The target is a GAF domain-containing protein from Marinicauda.

Target sequence: MVRMDLERIARLGPVETLEPARTHATAARLDTLDALARSAAMALHTSIGLICLDEGETLRLVGRHGTDLPRVRRENTFCDQTLRELQPLVVSNARLDPRFQFRPFVTGQPGLLAYAGAPLISDTGEVMGTICVLERYGRSFEAGEILSLLRLADLASQALCDMHDDLRAVPARPETPGVTNS

Starting binder sequence: GFNELILREIQYIKVLKRRGKSKEEVKRRLDDLERYFDERYDEFIPGGENDRLNFLWFKVQIESLKERLKE

The predicted pose of the binder on its target:
Amino acid sequence: MVRMDLERIARLGPVETLEPARTHATAARLDTLDALARSAAMALHTSIGLICLDEGETLRLVGRHGTDLPRVRRENTFCDQTLRELQPLVVSNARLDPRFQFRPFVTGQPGLLAYAGAPLISDTGEVMGTICVLERYGRSFEAGEILSLLRLADLASQALCDMHDDLRAVPARPETPGVTNS
Amino acid sequence: GFNELILREIQYIKVLKRRGKSKEEVKRRLDDLERYFDERYDEFIPGGENDRLNFLWFKVQIESLKERLKE
Repeated sequence: MVRMDLERIARLGPVETLEPARTHATAARLDTLDALARSAAMALHTSIGLICLDEGETLRLVGRHGTDLPRVRRENTFCDQTLRELQPLVVSNARLDPRFQFRPFVTGQPGLLAYAGAPLISDTGEVMGTICVLERYGRSFEAGEILSLLRLADLASQALCDMHDDLRAVPARPETPGVTNS
Repeated sequence: GFNELILREIQYIKVLKRRGKSKEEVKRRLDDLERYFDERYDEFIPGGENDRLNFLWFKVQIESLKERLKE
């Protein structure tokens, strides 16, 4: 089951039709999220930097550096742990970490071994997603690098809040009010 | 726990600021939180790297709120 999920994720990335939908989004805001993801990867010297929006079973990669994948299954990520514990997570070598050492994304493809990530929390306290960096080899992260990531998390949280407000603009509905008990 | 209390206080300060409470009240609560946090830093909570990482995360959030209050 898990191996099949990883293969589906790999096959959905480059050929997924969701790429055209992302291209049609607010280009300036997506450029900002990509720039923040790139800044994280550069500051922490990794090949991959991401800003992920939590969709429940999937994470939408709304800021990307080092990958073209639009989404991944949340269970196949380190970010799942970050979101479950609602605190930053640093993994220097996943093959040596009891939480991850037997996970297929560590032992097989894509073979991700190093991770640093932080939750992105809105001004109202809602958990929106994560910012993170990833690498295919083990490495330790210096205190200054972690500090840079945490500062970028603050900026990413603000950027996501701005994006959320725009995306949640109420559409005009002629007769049925969107009365929801939530 | 201690981490939940600190995170809740940070979130409460953000809500106060968003709702337009006086800058003096928001600043006073933030200064109190920072003082409390600085006192605890010297007494490092047992728990190893996770507790140190959470302390740093909270410090960054406190500093960010202080910068936004200056504007």

Every structure and every effect on binding described here is predicted by computer, not measured.

The first mutant, R18S, is predicted to be harmless. Arg18, on the binder's first helix, rests against the target's Thr124. The shorter serine only grazes that residue and Asp123, while the binder's Val15 picks up contact with Thr124, perhaps compensating. The starting design remains the parent, the best design so far, against which each mutant is judged.

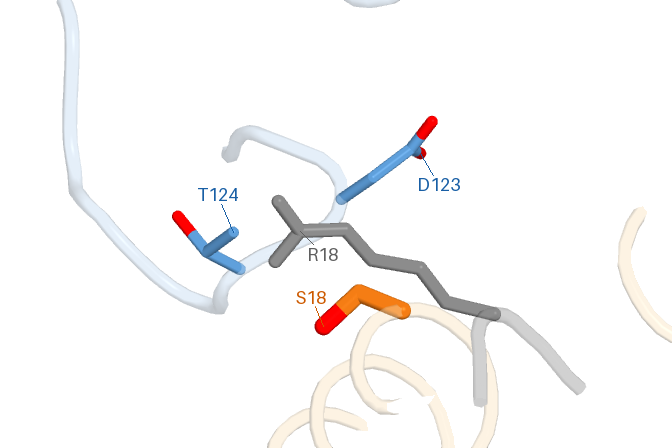
R18S beside the target's Asp123 and Thr124, with the old side chain gray, the new one orange and target residues blue. Each close-up shows one of several predicted models, with close polar atoms joined by dashes; the text follows the consensus of the predictions, so the two can differ.

L53I, on the third helix, is predicted to be helpful. Leucine sits against the target's Pro88 and Val90; isoleucine keeps both and also reaches Ile146. The two side chains are equal in size but branch differently, so the gain probably reflects a closer fit to this nonpolar patch. This mutant becomes the parent.

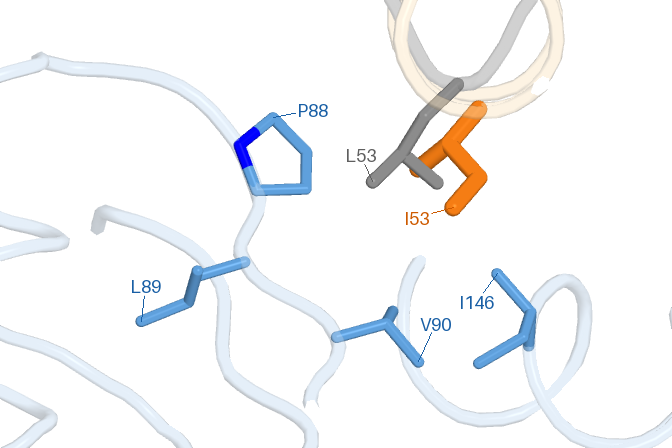
L53I with the target's Pro88, Val90 and Ile146.

For V15A, the prediction is neutral. The binder's valine only brushes the target's Asp123 and Thr124, and alanine has no steady contact, so there seems little to lose. Elsewhere, the binder's Arg18 settles against Thr124 and its Arg68 leaves the target's Gln158. The parent stays.

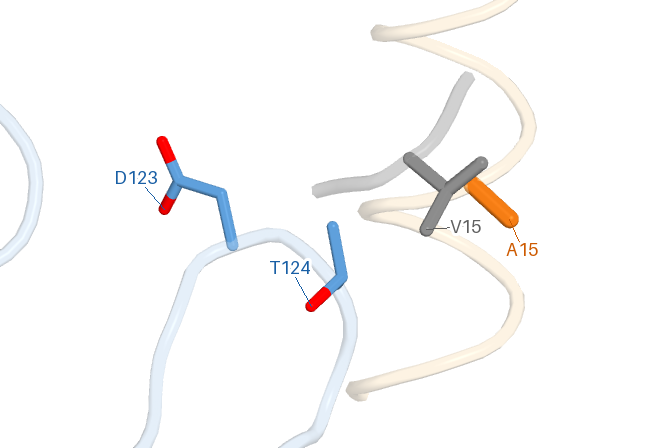
V15A near the target's Asp123 and Thr124.

Together, L7I+W57Y are predicted to be harmful, and are dropped. Either residue at position 7 touches the target's Ile121. Trp57, on the third helix, spans the target's Gln87, Pro88, Pro119, Ile121 and Leu150. Tyrosine gains a hydrogen bond to the Pro119 backbone but gives up Gln87 and Ile121, and the binder's Asn54 loses its hydrogen bond to Gln87. The smaller ring's reduced coverage is a likely cause, though neither swap is tested alone.

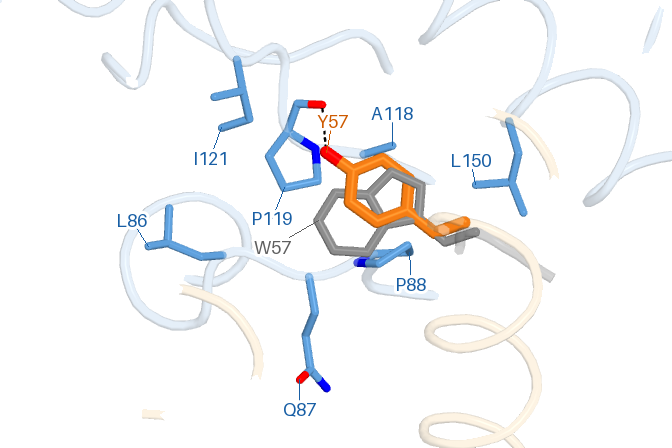
W57Y among the target's Gln87, Pro88, Pro119, Ile121 and Leu150.

E4I+K14E, both on the first helix, is predicted to be harmful. Glu4 has no steady contact, and isoleucine there just skims the target's Leu86. Lys14 lies against the target's Asp123, which glutamate hardly reaches. Putting a negative charge near that aspartate may be costly, but so may leaving an isoleucine largely exposed. Neither swap is kept.

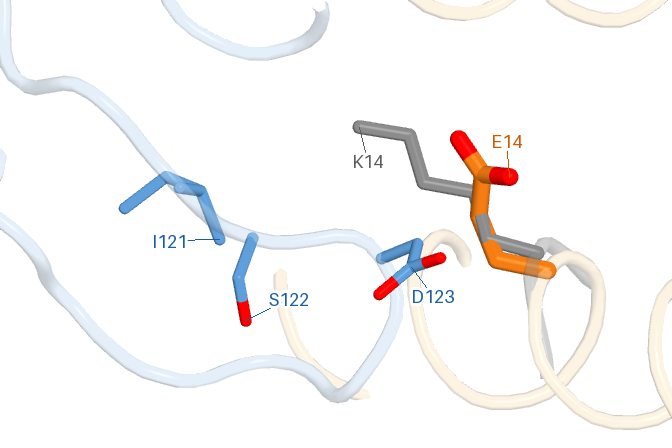
K14E near the target's Ile121, Ser122 and Asp123.

R18F comes out as harmless in the prediction. In this model of the parent, Arg18 forms a salt bridge with the target's Asp165, whereas phenylalanine leans on Thr124. Since serine was also tolerated here, neither the positive charge nor a large side chain seems essential. The parent is unchanged.

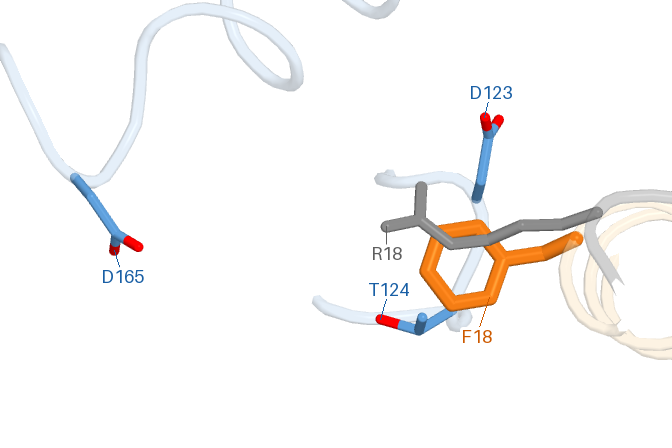
R18F with the target's Asp123, Thr124 and Asp165.

The mutant K14Y+N54K is predicted to be very harmful. Tyrosine extends position 14's contact from the target's Asp123 to Ile121, Thr124 and Gly125. On the third helix, lysine still touches the target's Gln87 but lacks the hydrogen bond that Asn54 made. The binder shifts, its Trp57 losing Gln87 and its Arg68 losing Gln158. The bulky ring, the missing bond or both may be responsible; added contacts at one position need not improve the whole. The pair is discarded.

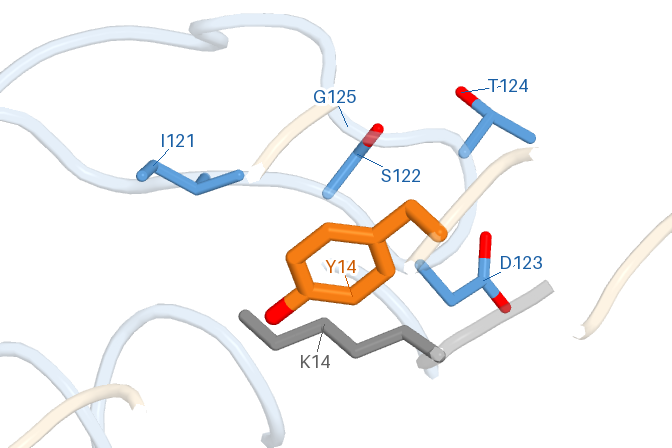
K14Y against the target's loop from Ile121 to Gly125.

V15H is predicted to be harmless. Valine lightly touches the target's Asp123 and Thr124, and histidine only Asp123, while the binder's Arg68 trades packing against the target's Gln158 for a hydrogen bond to it. Like alanine, histidine suggests that position 15 is peripheral. The parent keeps its valine.

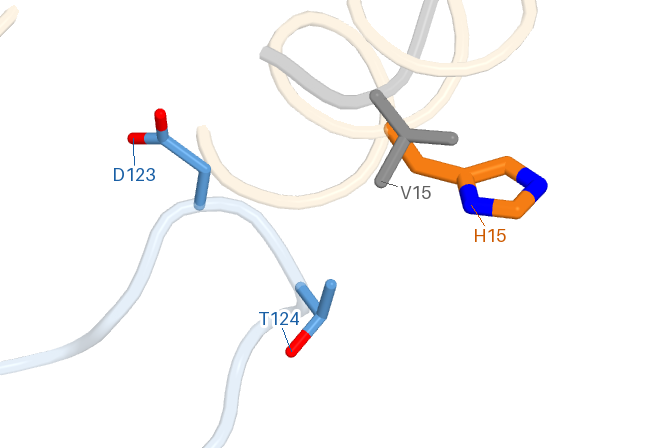
V15H beside the target's Asp123 and Thr124.

On the second helix, F37L+D38N is predicted to be helpful and gives a new parent. Neither position has a steady contact with the target before or after, so contacts do not explain the gain. An effect on the binder's own fold or charge is possible, and the two swaps cannot be separated.

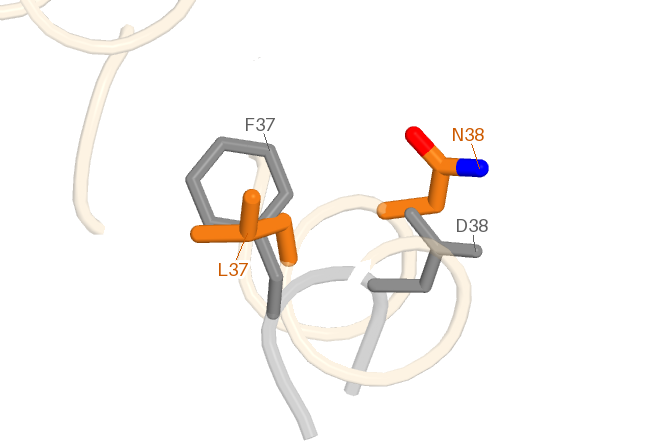
F37L+D38N, with no target residue close enough to be drawn.

V60S+R68K is predicted to be severely harmful. In the parent's third helix, Val60 nestles against the target's Leu150 and Arg151, while Arg68 forms a salt bridge with Asp154 and both touches and hydrogen-bonds to Gln158. The mutant cannot be placed on the target with confidence, so its contacts are unknown. Serine removes nonpolar surface, and lysine keeps the charge but offers fewer hydrogen-bonding groups; either could matter. Both swaps are left behind.

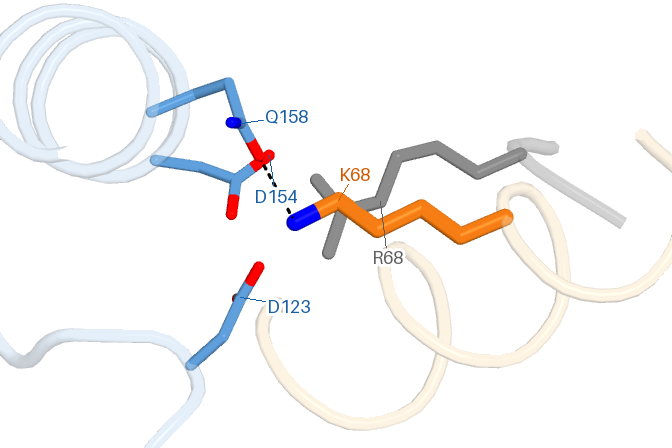
R68K with the target's Asp123, Asp154 and Gln158.

K14N is neutral by prediction, and the parent stands. Asparagine lies against the target's Asp123 just as lysine does. A positive charge therefore seems unnecessary at this binder position, although a negative one could still be unwelcome.

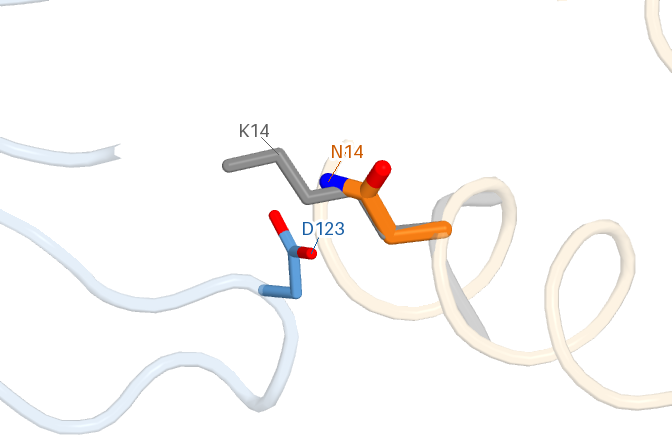
K14N beside the target's Asp123, with the old binder laid onto the new pose.

On its own, V60N is predicted to be strongly harmful, and it is rejected. Valine's packing against the target's Leu150 and Arg151 gives way to a hydrogen bond with the Leu150 backbone. The binder's Gln11 gains a bond to the backbone of the target's Gly125, but its Glu63 loses a salt bridge with Arg151. The new bonds apparently cannot repay the lost packing and salt bridge. A need for a nonpolar side chain here would also fit the earlier mutant carrying serine.

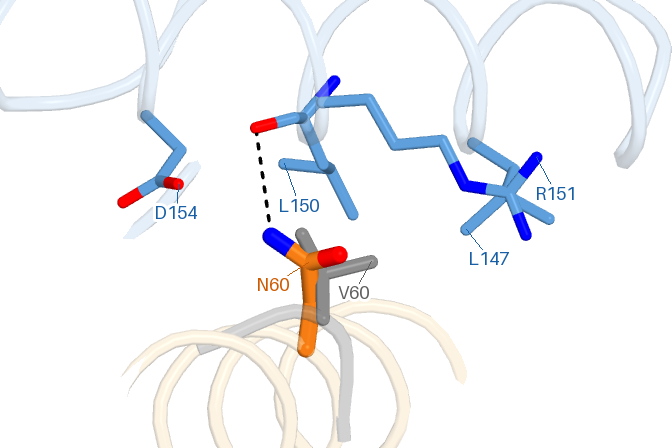
V60N among the target's Leu147, Leu150, Arg151 and Asp154.

The prediction for N50S+L56M, both on the third helix, is helpful, and this mutant becomes the parent. Asn50 has no steady contact, whereas serine hydrogen-bonds to the target's Gln87. Leu56 only grazes the target's Leu150, whereas the longer, flexible methionine lies against Ile146. Each matches its partner's chemistry, polar with polar and nonpolar with nonpolar, but the credit belongs to the pair.

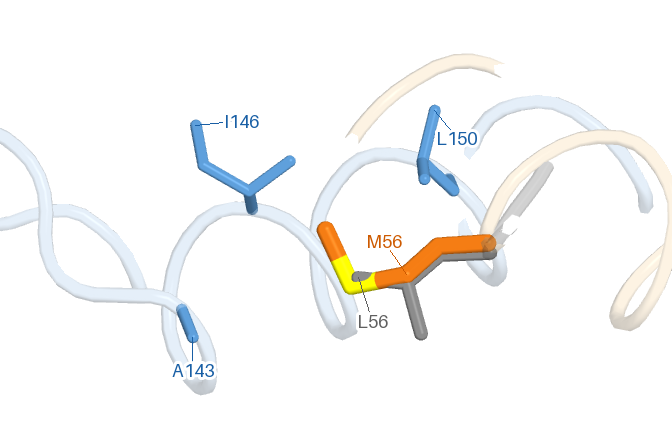
L56M near the target's Ala143, Ile146 and Leu150.

I53M+N54S is predicted to be harmful. Methionine retains isoleucine's contacts with the target's Pro88, Val90 and Ile146, but serine only brushes Gln87 and Pro88, without asparagine's hydrogen bond to Gln87. The binder's Met56 gains the target's Leu147 and Leu150, while its Leu7 loses Ile121. The missing bond is a plausible cause, though methionine may also fit less snugly. The parent is retained.

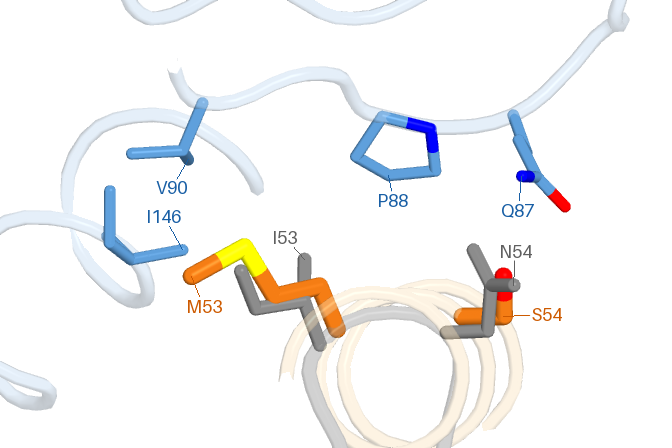
I53M+N54S with the target's Gln87, Pro88, Val90 and Ile146.

R18D+N54D is predicted to be harmful and is not carried forward. Arg18 rests on the target's Asp123 and Thr124, while aspartate scarcely meets Asp123. At position 54, aspartate keeps the hydrogen bond to the target's Gln87 but loses the packing. New contacts from the binder's Gln11 to Thr124 and its Met56 to Leu150 do not make up the difference. Position 18 tolerated serine and phenylalanine, so any cost there may come from like charges repelling, but the swap at 54 could equally be responsible.

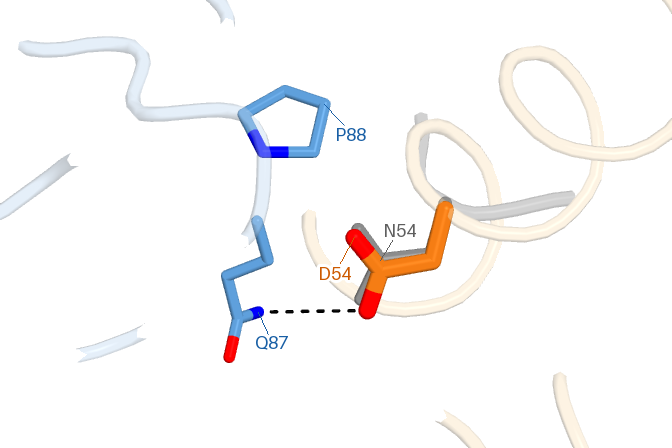
N54D beside the target's Gln87 and Pro88.

The best design overall carries F37L+D38N+N50S+L53I+L56M. It is predicted to be far better than the start, with a confidently modelled interface.

Final binder sequence: GFNELILREIQYIKVLKRRGKSKEEVKRRLDDLERYLNERYDEFIPGGESDRINFMWFKVQIESLKERLKE

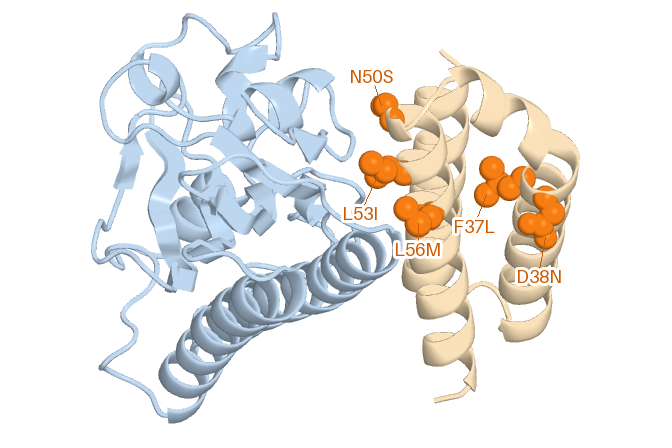
The whole final complex, with the target pale blue, the binder pale orange and side chains that differ from the start as orange spheres.

The predictions favor a binder whose third helix covers the target's nonpolar surface: isoleucine at 53 against Pro88, Val90 and Ile146, a broad tryptophan ring at 57 reaching from Pro88 to Ile121 and Leu150, and nonpolar valine at 60 against Leu150 and Arg151. Methionine at 56 adds contact with Ile146. Small, uncharged polar residues flank this core, with the binder's Ser50 and Asn54 hydrogen-bonding to the target's Gln87, and its Ser64 to Asp154. On the first helix, Leu7 meets the target's Leu86 and Ile121 and Gln11 meets Gly125, while positions 14, 15 and 18 accept some variety.

The clearest thing to avoid is a polar side chain at binder position 60. On weaker evidence, from paired swaps only, the predictions also discourage shrinking Trp57, replacing Asn54 or Arg68, putting a bulky ring at 14, and placing acidic residues near the target's Asp123.